Target, the CRISPR-associated endoribonuclease Cas2 from Alphaproteobacteria: MAYFVVSYDLQDEKDYPELWEEMDRLKAVKCLLSMYLVELNSTAKDVREHLSSYIDQDDRLMVIEFSKKPSYQKALAGTNNWVNPRFN

Starting binder, a 118-residue nanobody: QVQLQESGGGLVQAGGSLRLSCAASGTTYSIISMGWYRQAPGKEREFVATISISGFTFYADSVKGRFTISRDNAKNTVYLQMNSLKPEDTAVYYCAVLIRGDRIRRYWGQGTQVTVSS

Predicted complex (target, then binder):
Amino acid sequence: MAYFVVSYDLQDEKDYPELWEEMDRLKAVKCLLSMYLVELNSTAKDVREHLSSYIDQDDRLMVIEFSKKPSYQKALAGTNNWVNPRFN
Amino acid sequence: QVQLQESGGGLVQAGGSLRLSCAASGTTYSIISMGWYRQAPGKEREFVATISISGFTFYADSVKGRFTISRDNAKNTVYLQMNSLKPEDTAVYYCAVLIRGDRIRRYWGQGTQVTVSS
């Protein structure tokens, strides 16, 4: 299992319900307005390729694998519940 | 009107194999992702596998190494080769596709039953 940061720039005025449903299915947590954390048995390249099916061709997407506890301030609700069990 | 035609389900003994197929029609838009979900009685529908238009595959951990997804873009058809089947693979298998129109939308097939006996 590995941890990933997923950050994106989506087109204004478009709706992406299938993307949000997929993030929920993957048990990802939205930690900032355009950023998710997720745990998957995968690689950053494969996660990016998978998620690229859920966005338009002009949308921007970056996936970063990480291994150390993230440091954050005023992250969105649920972030502590995702981070704390994974980084005792 | 997007139409998904599933086939290949049935009854098989544990350790056996099945191949599911799903053909998509009724759209002029590109089908950017094709895949399979399954639902066992009393459980939520769960992800099995997807394949992108470029051929990238993504699998649920429970089926990695046993199931293989593939697609024929000319026929808008996705396949799921299921090997080393176990009783816990028993479920209704649903074809699902993502189509980029005015927005990206998922469409579902009606499902095909797979039953794995011990």

The site was largely helical, with charged target residues E18, E21 and R25 on one stretch and D46, E49, H50, S53 and Y54 on another. All three of the nanobody's CDR loops and part of its framework took part. Numbering is sequential along each chain, and all replacements were in the binder. The structures and outcomes are computational predictions, untested by experiment.

The first design was F56L+R106K. In CDR2, F56 lay against target D46, E49 and H50, while R106 in CDR3 formed salt bridges with target E18 and E21. In silico, affinity declined relative to the parent sequence, the best design at that point. No reliable pose emerged, and the two effects could not be separated.

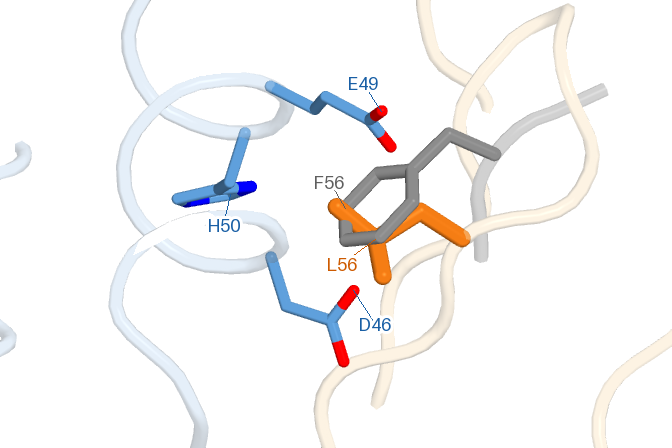
F56L is shown with target D46, E49 and H50, with the old side chain gray, the new one orange and target residues blue. Dashes in these pictures mark polar contacts in a single prediction; a bond that most other predictions lack is treated as absent in the text.

S52G removed a CDR2 side chain that only grazed target S53. Predicted binding was essentially unchanged, and the parent sequence was kept. The glycine made no lasting contact, suggesting that the serine contributed little in this pose.

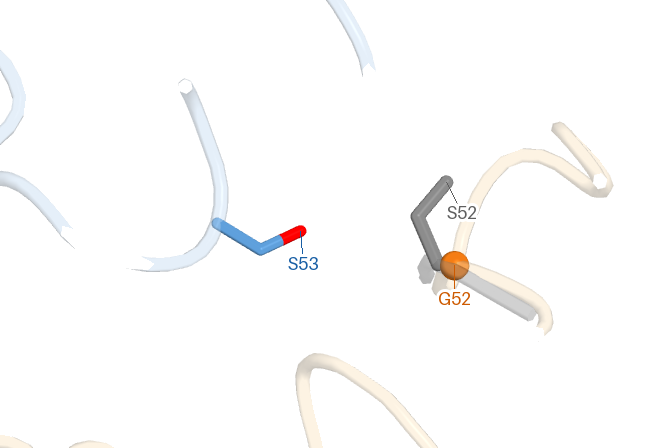
S52G is shown beside target S53.

F56L alone replaced the ring lying on target D46, E49 and H50. It shifted computed binding sharply for the worse, and the binder could not be placed with confidence. Leucine may have lacked the broad, flat face needed to cover this helix, although why the decline was milder alongside R106K was unclear.

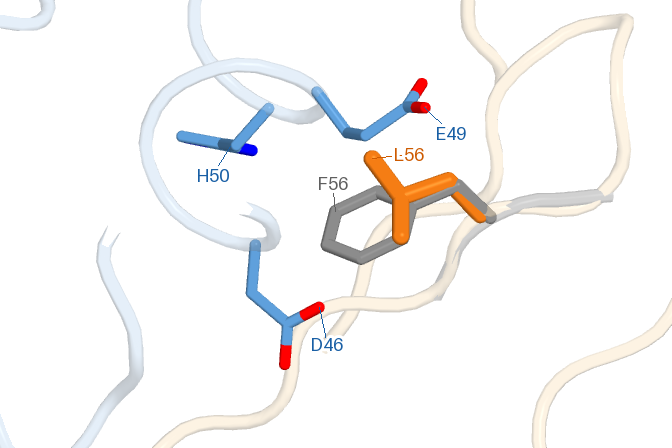
The F56L variant is laid onto the earlier pose, with target D46, E49 and H50.

T57I+F58Y changed two CDR2 neighbors: T57 had no stable contact, and F58 rested on target H50. This design was predicted to bind more tightly and became the parent sequence. The pose shifted, placing Y58 against target R25, L26 and L40. Binder T50 gained packing and a hydrogen bond with target R25, F56 traded target D46 and E49 for L26, and framework K64 lost its hydrogen bond to the backbone of target N41. Aromatic cover of the two leucines plausibly helped, but neither replacement could be credited alone.

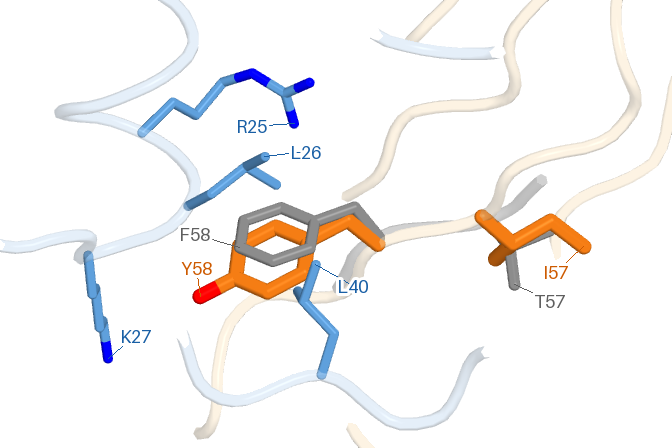
T57I+F58Y is shown with target R25, L26, K27 and L40, with the old binder laid onto the new pose.

G101R put a long, charged side chain at a CDR3 position with no regular target contact. In the model, it performed worse than the parent sequence. The arginine found no steady partner either, so contacts did not explain the result; the loop may have depended on glycine's flexibility.

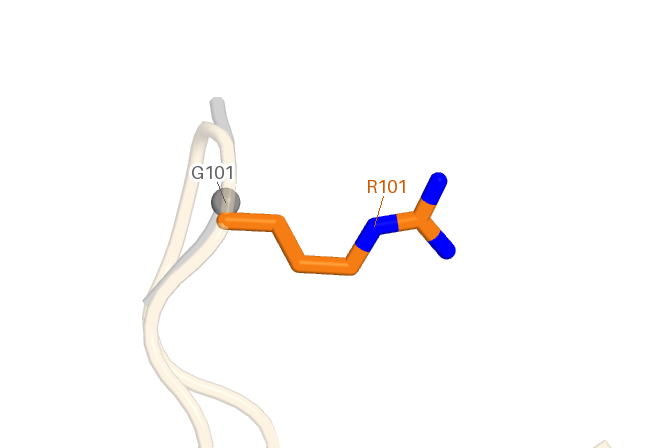
G101R is shown with no target residue near enough to draw.

S54T added a methyl group to a CDR2 serine that brushed target E49 and H50. The modelled complex was tighter, and the replacement was carried forward. T54 settled against target E49, suggesting that the added bulk filled a small gap.

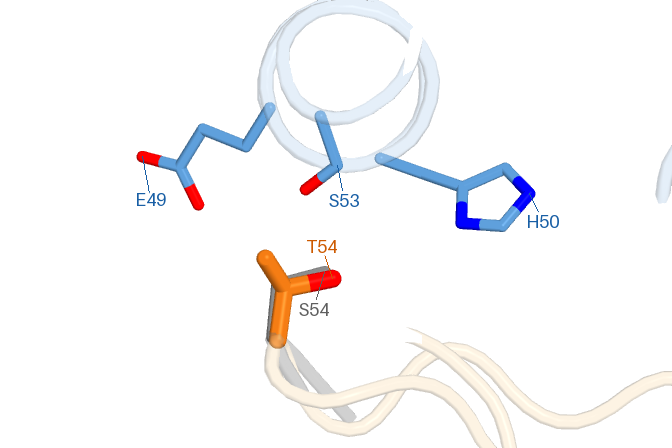
S54T is shown with target E49, H50 and S53.

I104H altered a CDR3 residue that leaned on target E18 and Y54. Computed affinity fell far below that of the parent sequence, and no dependable pose was found. A polar ring was probably a poor substitute for an aliphatic side chain against the tyrosine.

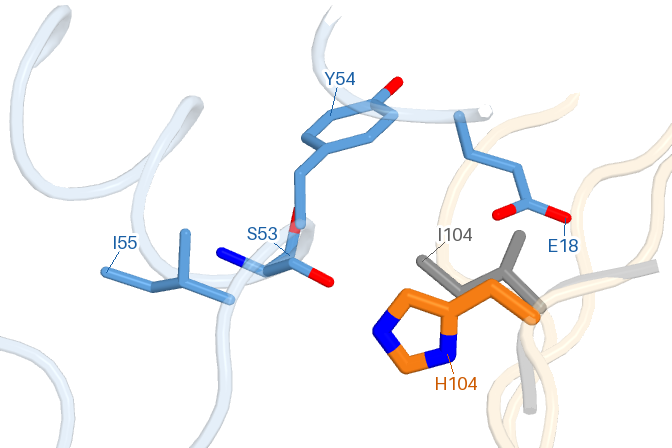
I104H is shown with target E18, S53, Y54 and I55.

T54L enlarged the side chain touching target E49 and removed its hydroxyl. The predicted result was a large loss of binding, with the pose unresolved. Leucine may have been too long or too nonpolar for a spot beside a glutamate.

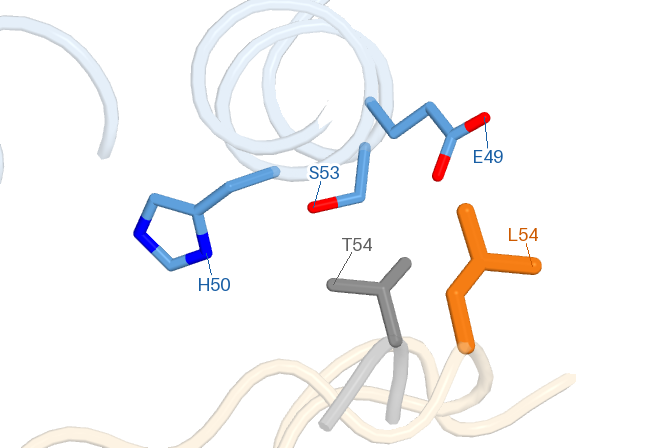
T54L is shown with target E49, H50 and S53.

S52A+Y58K changed a serine now hydrogen-bonded to target H50 and the tyrosine covering target R25, L26 and L40. The pair shifted modelled binding very unfavorably and left no trustworthy pose. Lysine would give up the ring and bring positive charge near target R25 and K27, a plausible cause that this design did not isolate.

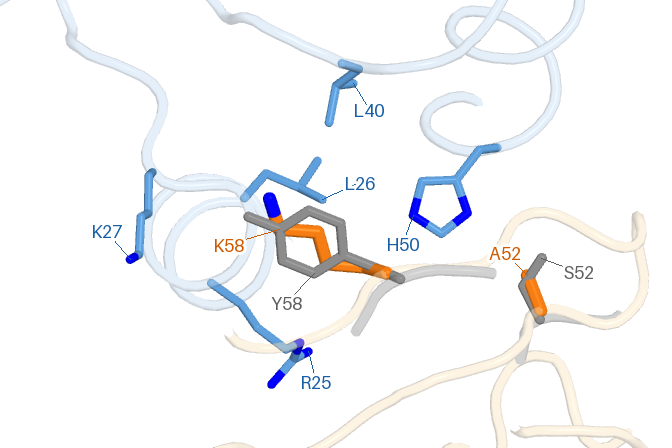
S52A+Y58K is shown with target R25, L26, K27, L40 and H50.

S52G was then tried in the updated parent sequence, removing the hydroxyl of the serine bonded to target H50. The design was predicted to bind more tightly and was adopted. G52 had no persistent contact, but L98 in CDR3 gained packing against target E18. Glycine may have let the binder seat more closely in the shifted pose, which would explain why the same replacement had been neutral earlier.

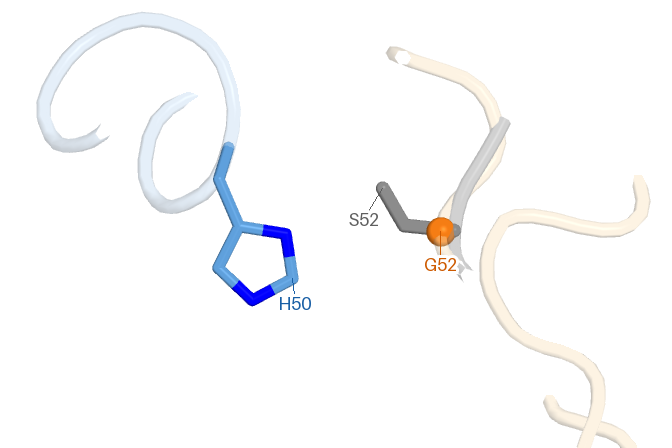
S52G is shown beside target H50.

Y58N+R106Q replaced the ring on target R25, L26 and L40 and the arginine paired with target E18. Its computed performance was far worse than that of the parent sequence. N58 touched target L26 and hydrogen-bonded to the R25 backbone but missed L40, and Q106 held no contact. Binder T50 lost target R25, which gained a hydrogen bond from framework Y37. Binder I32 lost target Y54, and K64 approached the like charge of target K27. Reduced packing and the missing salt bridge could both have contributed.

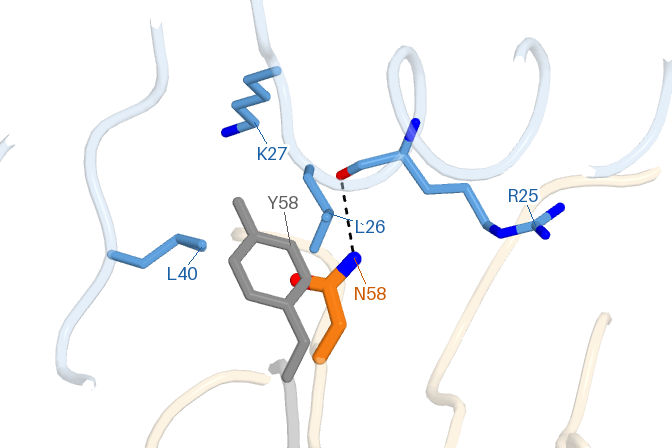
Y58N is shown with target R25, L26, K27 and L40.

T54N put an amide in place of the threonine resting on target E49. The predicted complex was weaker. N54 only skimmed target E49 and H50, and binder L98 lost target E18. Together with serine and leucine, this suggested that the position favored threonine's compact, branched shape over polarity or bulk alone.

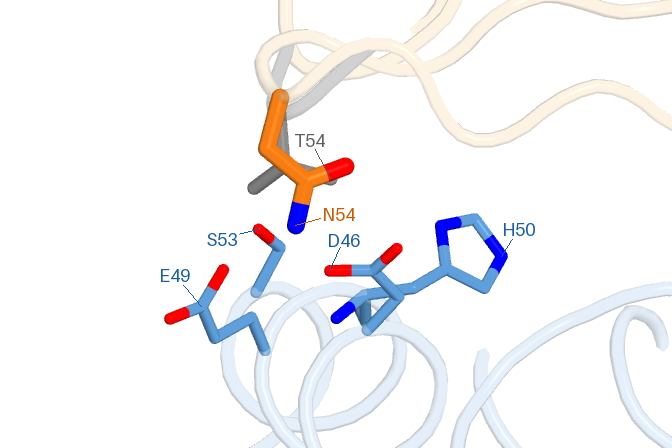
T54N is shown with target D46, E49, H50 and S53.

I32T changed the CDR1 residue lying against target S53 and Y54. In silico, affinity dropped steeply, and the binder's placement became uncertain. The smaller, more polar threonine probably provided too little hydrophobic contact with the tyrosine.

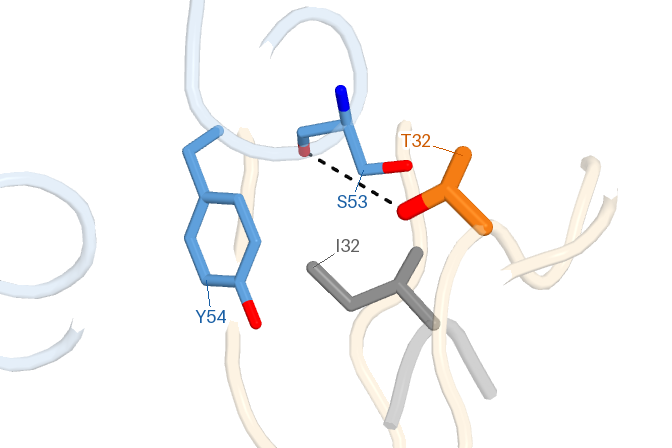
I32T is shown with target S53 and Y54.

T28I+I57T altered CDR1 and restored the original residue at position 57; neither position had a steady target contact. A large loss of binding was predicted. The new residues also made no lasting contact, while binder L98 lost target E18. The contacts offered little explanation, and either replacement might have acted through loop shape.

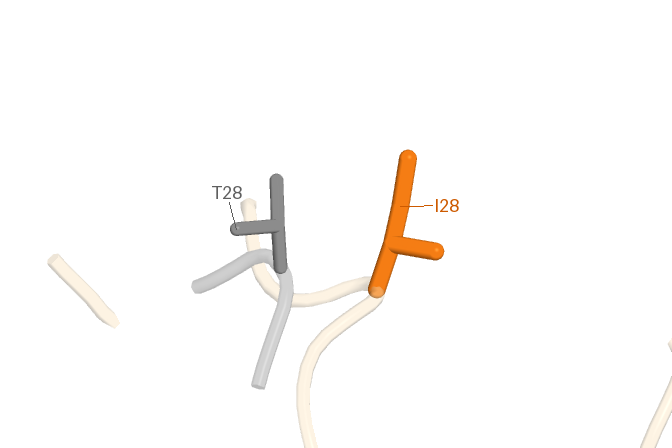
T28I is shown with no target residue near enough to draw.

T50I replaced the CDR2 threonine that both lay against and hydrogen-bonded to target R25. It moved predicted binding strongly in the unfavorable direction. I50 kept the packing but not the hydrogen bond, implying that the arginine needed a polar partner here.

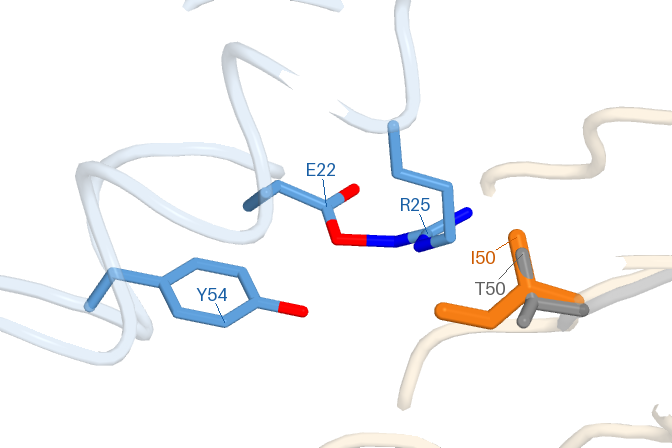
T50I is shown with target E22, R25 and Y54.

R100L removed a CDR3 arginine that formed a salt bridge with target D56 and hydrogen bonds to the backbone of target S53 and I55. The design was computed to bind far less tightly than the parent sequence and gave no reliable pose. A leucine side chain could supply none of these bonds, which likely accounted for the loss.

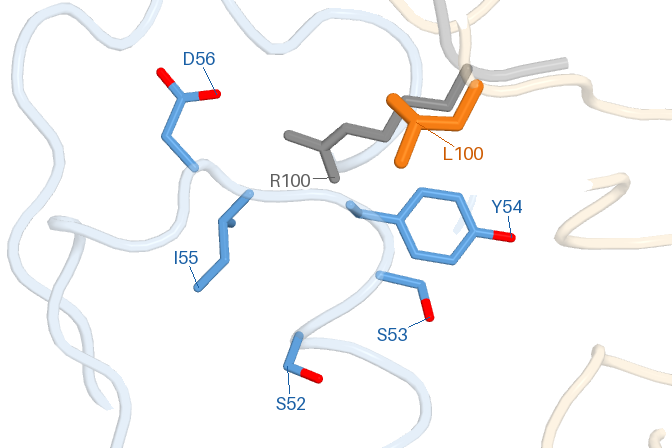
R100L is shown with target S52, S53, Y54, I55 and D56.

Y58H put a smaller, more polar ring at the position covering target R25, L26 and L40. It performed far worse in the model, and its pose was indeterminate. Like the designs carrying lysine or asparagine here, it was consistent with a need for a large aromatic surface over the leucines.

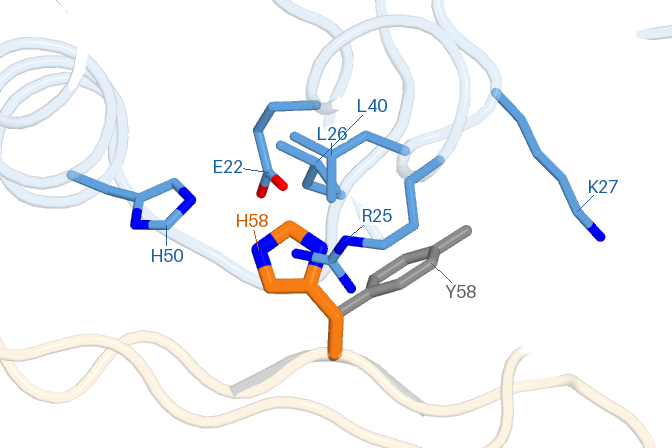
The Y58H variant is laid onto the earlier pose, with target residues including R25, L26 and L40.

The best design, S52G+S54T+T57I+F58Y, had a confidently modelled interface and was predicted to bind far better than the starting nanobody: QVQLQESGGGLVQAGGSLRLSCAASGTTYSIISMGWYRQAPGKEREFVATIGITGFIYYADSVKGRFTISRDNAKNTVYLQMNSLKPEDTAVYYCAVLIRGDRIRRYWGQGTQVTVSS

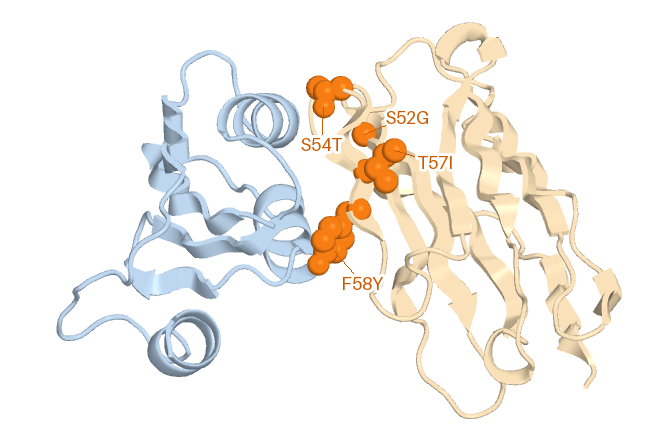
The final complex is shown with the target pale blue, the binder pale orange and side chains differing from the start as orange spheres.

Overall, the predictions favored a binder that covered two hydrophobic patches. Large aromatics at binder positions 56 and 58 lay over target L26 and L40, extending to H50 and R25, while the binder's aliphatic I32, L98 and I104 gathered around target Y54. Polar partners completed the interface: a hydroxyl at position 50 for target R25, and arginine at 100 for target D56 and the nearby backbone. Salt bridges also joined binder R106 to target E18 and binder D61 to target K27, though neither was tested alone. In CDR2, threonine was preferred at 54, glycine helped at 52 once the other replacements were present, and I57 was retained without its role being isolated. The predictions argued against polar residues at 32 or 104, smaller or nonaromatic residues at 56 or 58, aliphatic ones at 50 or 100, longer side chains at 54, and arginine at 101.